The target was a SPOR domain-containing protein from Paenacidovorax monticola: MQAKRYYITVGVFADGANARKVDKQLRQAKLPTQVQTVGTNKGEYTRVRAGPFRKASEARAAARRIRAMGLEAVVFQQR

The starting binder was an antibody Fv: VH: EVQLVQSGAEVKKPGASVKVSCKASGFTSTDDEVHWVRQRPGQGLEWIGWINLSSGDTMFDPKFQGKARITVDASISTAYLELSRLRSDDTAVYYCSRVSLAYWGQGTLVTVSS VL: AVVMTQTPLSLPVTLGQPASISCKSSQSVLFSKKVNLLNWFQQRPGQSPKRLIYLASNRDSGVPDRFSGSGSGTDFTLKISRVEAEDLGVYYCWQDFLTPYTFGQGTKLEIK

Folding the sequences together gives this model.
């Protein structure tokens, strides 16, 4: 019995510096963030997620704020 | 050089619990998640879940929700998978992995038999 | 959950010849019209899996260039341009876009 968690995929960047810039933007907007390196060779392919959020409404509101910053936002949930 | 080293094989009776460890070395960042993957004898790979190393947040495949627990002791760079109420069909090799499954531990065989 | 379907499930090959493995997902794994969160793995007999390809087409470090990945959205292909004896094993696709993250059933590559 675990509370549902929602996340938002914000970007997957070939340049880790761009991922860190986006991570900083999200943190300055007081959004929770998670960053994951996905590549092991040339470059620093890096995924940025926002979350977790406990409610679907919180995730949707955060996604709208992220899109307003000119960023992509794809909401997904723990099922 | 990065490395994931898992604890040794376990033999358990049905109803018991097991805790498998996964010690990381050579990794330089906590911008990552530790994943656990199961492989039952003669079968394919099954994703169990992850723990985010920065936040401690966990995510599970629904079929492992309530069965599996994932934790980390950051002081010794070690992740754990705990399985409860073991059944014979929990017999499998359990792998830990990092960087979206780029790096894998050697696997830990857990055998559940009467 | 996103279902990953591999074909064929068993692939007998002759050394030196090409091999091709298909992976189809029940839902798109394409993010932002550009990034496919699709991975390919090799598991040799008795060994841990090894990642070959991430983001549909990027080879991991140390993976021979005879391996290539292609496709987008729901349809993906792993190709081996010239099969070598060391390529024997089982190959899996895996998506890490939508939880739960899911593997295909595996394709066993067998040398004739």
């Amino acid at each position: 019995m675990q509370a549902k968690r929602y996340y938002i995929t914000v970007g997957v960047f070939a340049d880790g510096a761009n991922a860190r810039k986006v991570d900083k933007q999200l943190r300055q907007a007081k959004l929770p963030t998670q960053v994951q390196t996905v590549g092991t060779n040339k470059g620093e392919y890096t995924r940025v997620r926002a979350g977790p959020f406990r409610k679907a409404s919180e995730a949707r509101a955060a996604a709208r704020r992220i899109r307003a910053m000119g960023l992509e936002a794809v909401v997904f949930q723990q099922r | 050089e990065v490395q994931l080293v898992q604890s040794g094989a376990e033999v358990k009776k049905p109803g018991a619990s097991v805790k498998v460890s996964c010690k990381a070395s050579g990794f330089t960042s906590t911008d990552d998640e530790v994943h656990w993957v199961r492989q039952r004898p003669g079968q394919g790979l099954e994703w169990i879940g992850w723990i985010n190393l920065s936040s401690g947040d966990t995510m599970f495949d629904p079929k492992f929700q309530g069965k599996a627990r994932i934790t980390v002791d950051a002081s010794i760079s070690t992740a754990y998978l705990e399985l409860s109420r073991l059944r014979s069909d929990d017999t499998a090799v359990y792998y830990c992995s990092r960087v979206s499954l780029a790096y894998w531990g050697q696997g830990t065989l857990v055998t559940v038999s009467s | 959950a996103v279902v990953m379907t591999q074909t064929p499930l068993s692939l007998p090959v002759t050394l030196g010849q090409p091999a091709s493995i298909s992976c189809k997902s029940s839902q798109s794994v394409l993010f932002s019209k550009k990034v496919n969160l699709l991975n390919w793995f090799q598991q040799r007999p008795g060994q841990s899996p090894k990642r070959l390809i991430y983001l549909a087409s990027n080879r991991d470090s140390g993976v021979p260039d005879r391996f290539s990945g292609s496709g987008s959205g729901t349809d993906f292909t792993l190709k081996i341009s010239r099969v070598e004896a060391e390529d024997l094993g089982v190959y899996y696709c895996w998506q890490d876009f939508l939880t739960p993250y899911t593997f295909g059933q595996g394709t066993k590559l067998e040398i004739k």

The site was a set of strands and adjoining loops. The heavy chain met V35 to V38 and the patch of R5, Y7 and R49, while the light chain covered T9 to V12, Y45, R47 and E72 to F76. Binder residues carry H: or L:, target residues are unprefixed, and numbering is sequential along each chain.

All structures and binding outcomes here were computed, never measured. Each mutant was built on and compared with the best design so far, the reference.

## Mutant 1: L:D96F/L:F97Y

In CDR-L3, L:D96 formed a salt bridge and a backbone hydrogen bond with R47, and L:F97 rested on V74. One would expect this mutant to bind far more weakly than the reference. It had no reliable docked structure. Removing the charge opposite R47 may have hurt, though the swaps were not separated here.

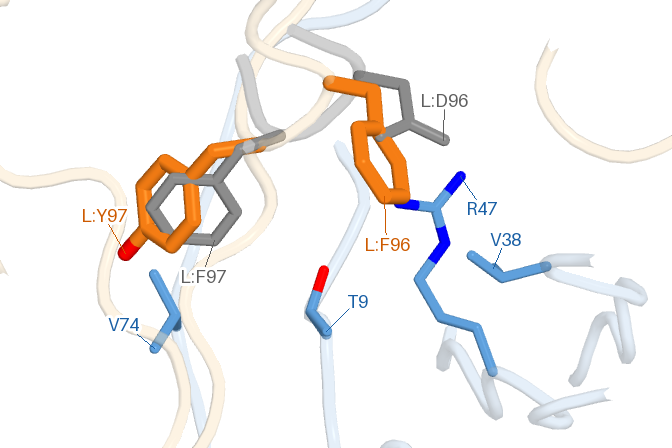
L:D96F/L:F97Y near R47 and V74, with old side chains gray, new ones orange and target residues blue. Throughout, dashed lines are the polar contacts of just the one model drawn; some don't hold up in repeat predictions, and the text doesn't count them.

## Mutant 2: H:E33R/H:W50F

H:E33 in CDR-H1 hydrogen-bonded to Q36 and paired with R49, while H:W50 in CDR-H2 lay against Y7 and R49. The predicted effect on binding was severely detrimental. The complex could not be modelled with confidence. An arginine facing R49 would plausibly be repelled, and the smaller ring may also have cost packing.

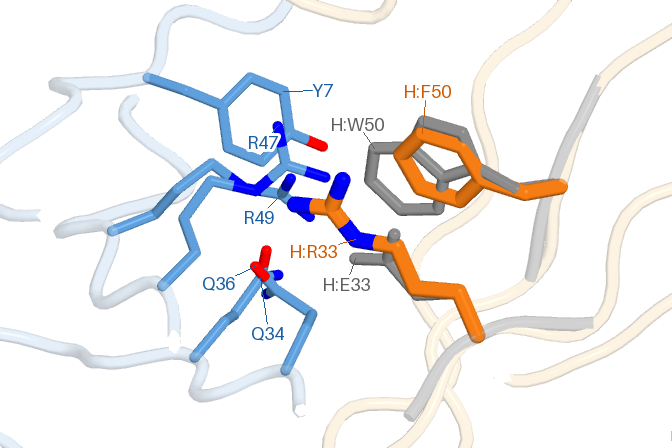
H:E33R/H:W50F laid onto the reference pose, with Y7, Q36 and R49.

## Mutant 3: H:S100M/L:Y54T

H:S100 in CDR-H3 touched V38. The framework residue L:Y54 covered G39 and Y45 and hydrogen-bonded to N41. After these swaps, the binder was predicted to bind much more loosely. Its placement was uncertain. Threonine may have been too small to replace the ring, or methionine too long beside V38.

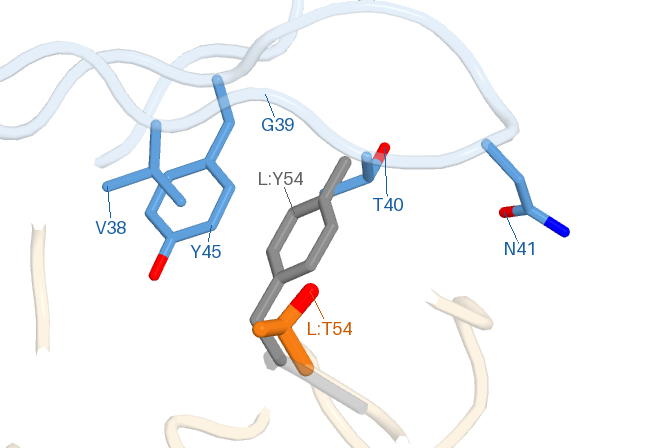
L:Y54T beside G39, N41 and Y45.

## Mutant 4: H:D57E/L:F31L

H:D57 in CDR-H2 paired with R5, hydrogen-bonded to Y7 and touched P52. L:F31 in CDR-L1 spread over T9, V10, G11, E72 and V74. Together the swaps lowered predicted affinity sharply. No dependable binding mode emerged. Both looked conservative, but glutamate's extra length could misplace the charge, and leucine lacks a flat face to lay over glycine.

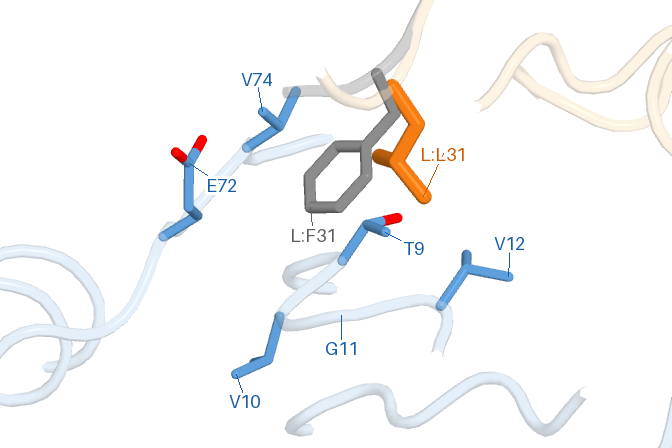
L:F31L laid onto the reference pose, with T9, G11, E72 and V74.

## Mutant 5: L:Y54F/L:P100E

L:Y54 lay on G39 and Y45 and bonded to N41, whereas L:P100 in CDR-L3 had no lasting target contact. One would expect this mutant to bind more tightly, and it became the reference.

L:F54 packed against G39, N41 and Y45, so the hydroxyl appeared dispensable. L:E100 only grazed Q78 and R79. Hydrogen bonds appeared from L:N58 to Y45 and L:Y101 to R49, while H:W50 left R49. Replacing proline may have let CDR-L3 resettle, but neither swap could be credited alone.

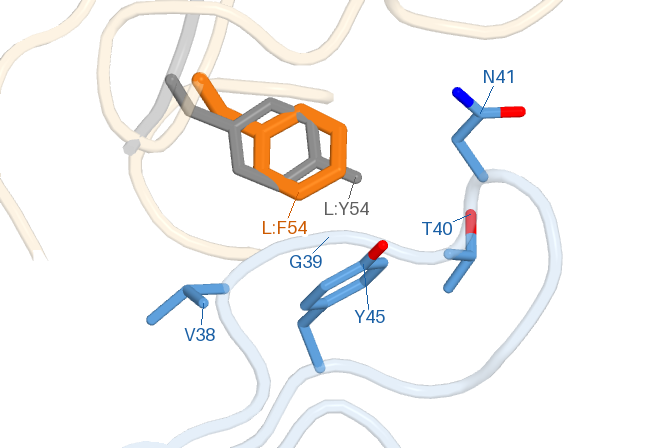
L:Y54F beside G39, N41 and Y45.

## Mutant 6: H:T58Y

H:T58 in CDR-H2 hydrogen-bonded to R5 through its backbone. The computed effect on binding was strongly detrimental. The mutant lacked a trustworthy pose. Tyrosine could make the same backbone bond, so its bulk or an altered strand shape may have been responsible.

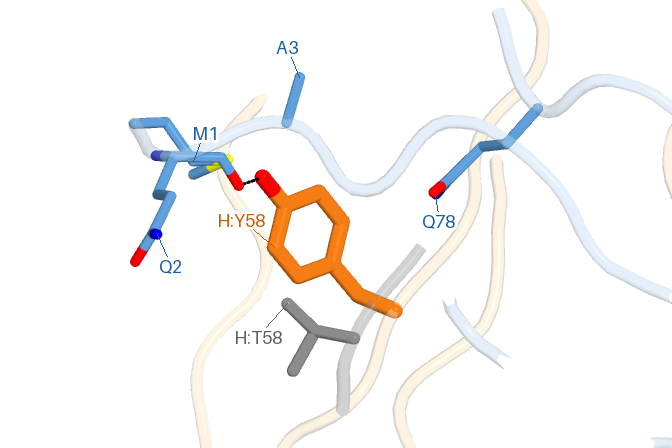
H:T58Y with M1, Q2, A3 and Q78.

## Mutant 7: L:F97Y

In the current reference, L:F97 only brushed R47. After the swap, the binder was expected to bind tighter, and the mutant became the reference. L:Y97 made a backbone hydrogen bond to R47, while L:L55 lost V12. The hydroxyl had no evident target partner, so the benefit may have come through loop positioning. This cast suspicion on L:D96F in mutant 1, although the background differed.

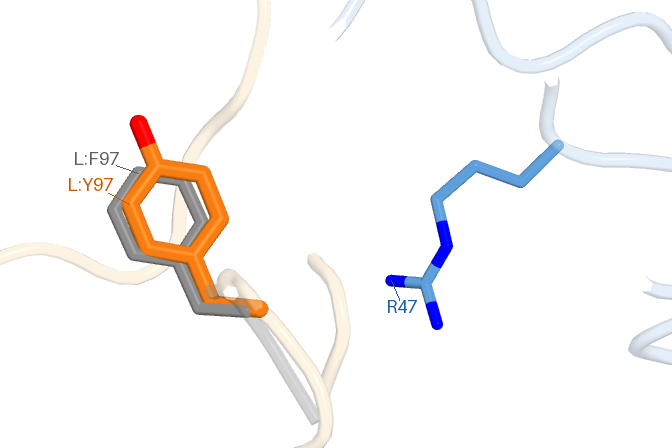
L:F97Y beside R47.

## Mutant 8: H:T58Y

This swap was repeated on the new reference, where the H:T58 backbone still bonded to R5. It lowered predicted affinity steeply. Docking was again uncertain, suggesting that tyrosine fitted poorly in either background.

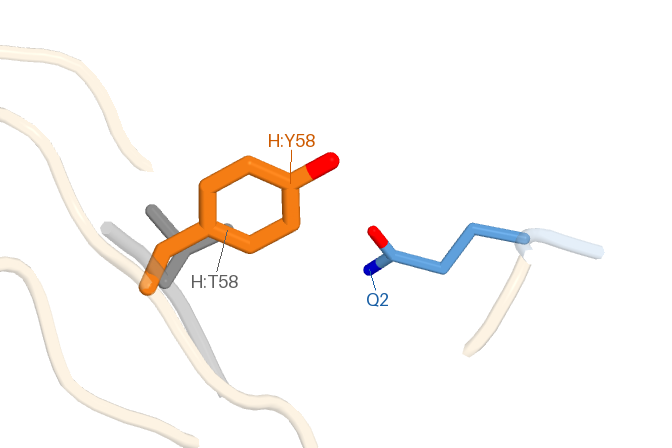
H:T58Y laid onto the reference pose, with Q2.

## Mutant 9: L:V35Y

L:V35 in CDR-L1 sat against V12. One would expect the mutant to bind about as tightly as the reference, which was retained. L:Y35 kept V12 and also reached Y45. There seemed to be room for a ring, but no clear reward.

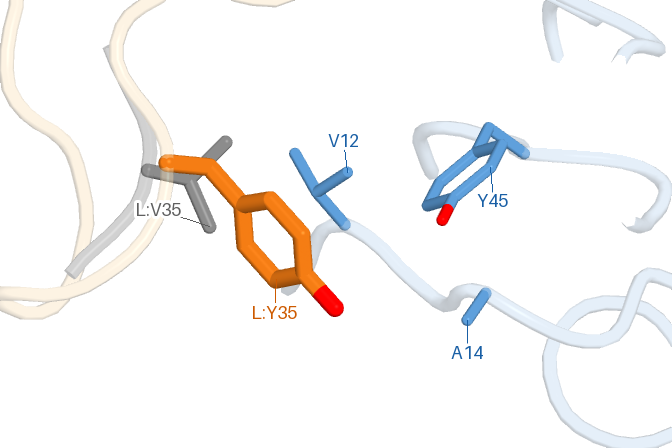
L:V35Y with V12, A14 and Y45.

## Mutant 10: H:S55H/L:T99W

H:S55 in CDR-H2 skimmed T33 and Q34, and L:T99 in CDR-L3 nestled against Y7, R49 and F76. The predicted effect was heavily detrimental.

H:H55 packed on Q34, and L:W99 touched R47, R49 and F76 but not Y7. Salt bridges formed from L:D96 to R47 and L:E100 to R79, yet L:L98 lost its backbone bond to R49. Tryptophan may have displaced the loop, though histidine could have contributed.

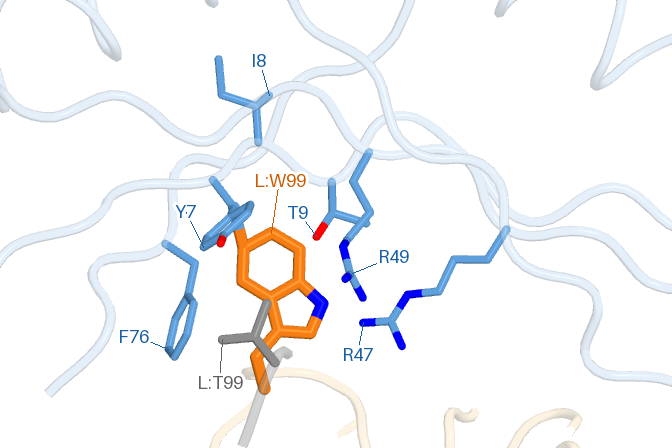
L:T99W among Y7, R47, R49 and F76.

## Mutant 11: H:D32G

H:D32 in CDR-H1 shared a backbone-to-backbone hydrogen bond with V35. After the swap, the binder was predicted to bind more loosely. H:G32 kept that bond, but neighbouring H:D31 lost its bonds to T37, despite new CDR-L3 contacts with Q78. Glycine's flexibility may have loosened the pairing with the target strand.

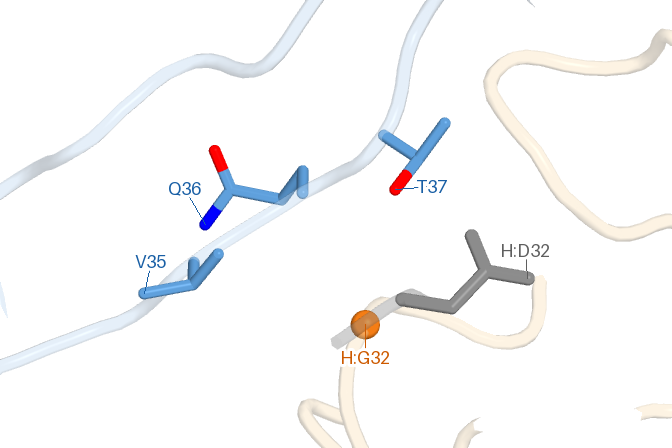
H:D32G alongside V35, Q36 and T37.

## Mutant 12: H:V99F/L:L98Y

H:V99 in CDR-H3 touched T37 and V38. L:L98 in CDR-L3 leaned on F76 and bonded to R49 through its backbone. The pair raised predicted affinity and was carried into the reference.

H:F99 reached T37 and N41, and H:Y103 gained packing and a hydrogen bond at N41. L:Y98 kept the R49 bond but left F76, and H:D32 lost V35. Fuller coverage of the N41 loop may have outweighed the losses, though the swaps were not tested separately.

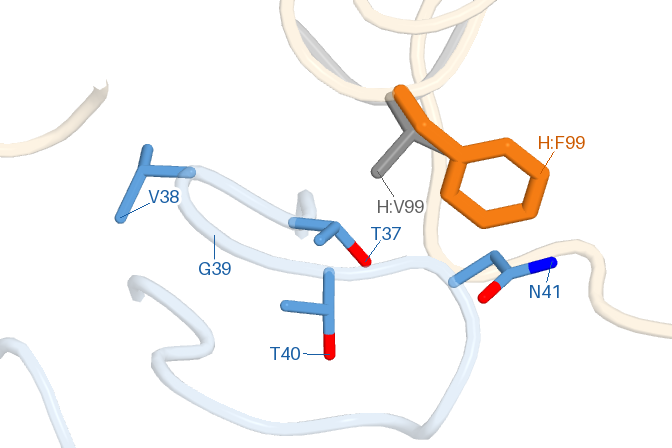
H:V99F beside T37, V38 and N41.

## Mutant 13: L:T99F

L:T99 now rested on Y7 and F76. One would expect the mutant to bind more weakly than the reference. L:F99 added contacts with R49 and Q78, but the H:E33 salt bridge to R49 disappeared, as did the H:N52 bond to V35. As with tryptophan, a large ring here seemed to disturb the bonding around R49.

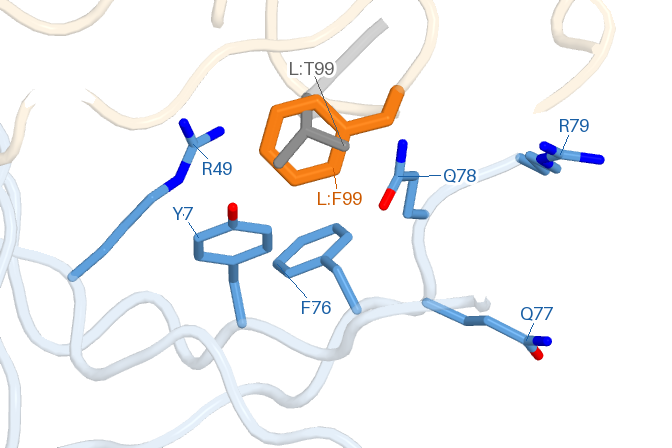
L:T99F among Y7, R49, F76 and Q78.

## Mutant 14: L:E100D/L:Y101W

In CDR-L3, L:E100 lay against R79 and L:Y101 hydrogen-bonded to R47 and R49. The modelled effect was markedly detrimental. The shorter L:D100 hardly reached Q78 and R79, and L:W101 held no stable target contact. Losing the hydroxyl that served the arginines was a plausible cause, alongside the shortened acid.

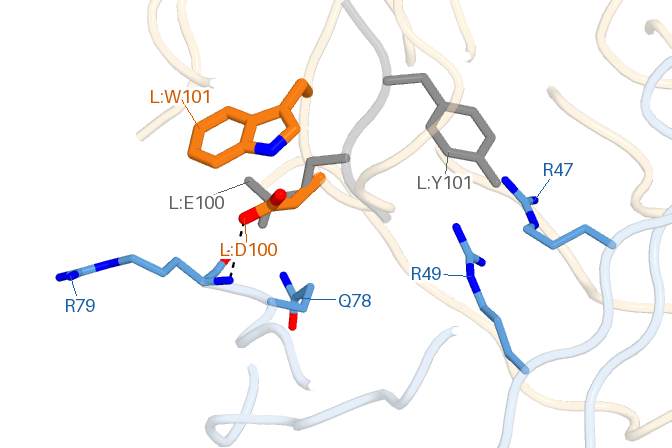
L:E100D/L:Y101W with R47, R49, Q78 and R79.

## Mutant 15: H:M59Q/L:Y101Q

H:M59 in CDR-H2 packed against Y7 and Q78, while L:Y101 bonded to R47 and R49. After these swaps, the binder was expected to bind more loosely. H:Q59 traded its packing for a hydrogen bond to R5, L:Q101 made no persistent contact, and H:E33 lost its R49 salt bridge. Glutamine perhaps could not reach as tyrosine did, though the lost methionine packing may also have mattered.

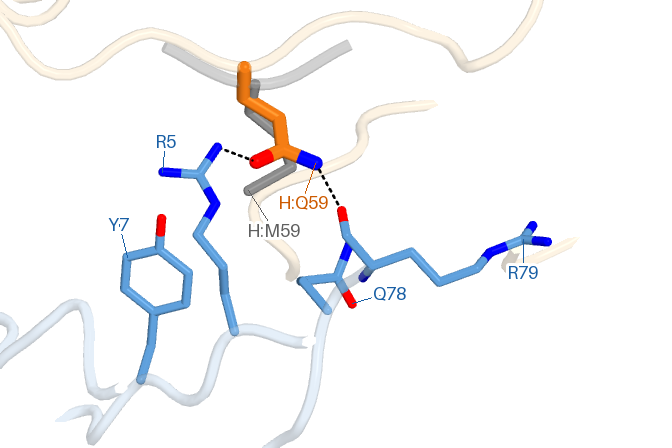
H:M59Q with R5, Y7 and Q78.

## The final design

The best design was mutant 12, carrying H:V99F/L:Y54F/L:F97Y/L:L98Y/L:P100E. Its interface was modelled with confidence, and it was predicted to bind far better than the start.

Final sequence: VH: EVQLVQSGAEVKKPGASVKVSCKASGFTSTDDEVHWVRQRPGQGLEWIGWINLSSGDTMFDPKFQGKARITVDASISTAYLELSRLRSDDTAVYYCSRFSLAYWGQGTLVTVSS VL: AVVMTQTPLSLPVTLGQPASISCKSSQSVLFSKKVNLLNWFQQRPGQSPKRLIFLASNRDSGVPDRFSGSGSGTDFTLKISRVEAEDLGVYYCWQDYYTEYTFGQGTKLEIK

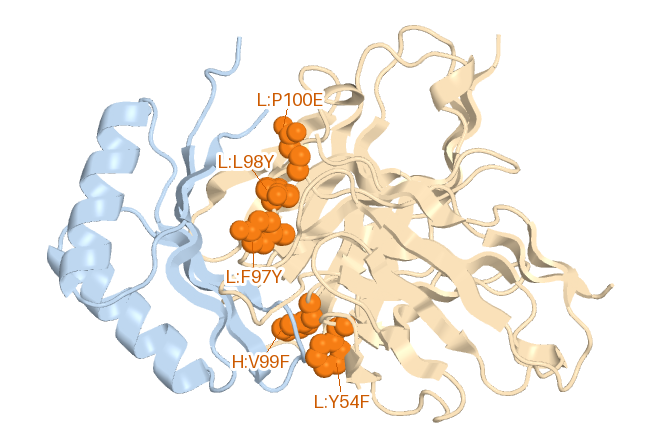
The final complex, target pale blue and binder pale orange, with side chains that differ from the start as orange spheres.

## What this target wanted

The predictions favored polar partners for the target's arginines: acidic H:E33 opposite R49, the short acid H:D57 at R5, and L:Y101 bonding to R47 and R49. The backbone of L:D96 to L:Y98 also engaged R47 and R49, with tyrosine preferred to phenylalanine at L:97.

Elsewhere they favored aromatic cover, with L:F31 over G11 and V74, L:F54 over G39 and Y45, and H:F99 with H:Y103 at N41. H:M59 and a small L:T99 packed around Y7, while the H:D31 backbone paired with T37. Many of these preferences came from paired swaps and remained tentative.

Single swaps argued against tyrosine at H:58, glycine at H:32 and phenylalanine at L:99. Paired swaps also cautioned against a positive charge at H:33, removing the acid at L:96, losing the rings at L:31 or L:54, and replacing L:Y101. Overall, the predictions favored added bulk only where the bonding around R49 survived.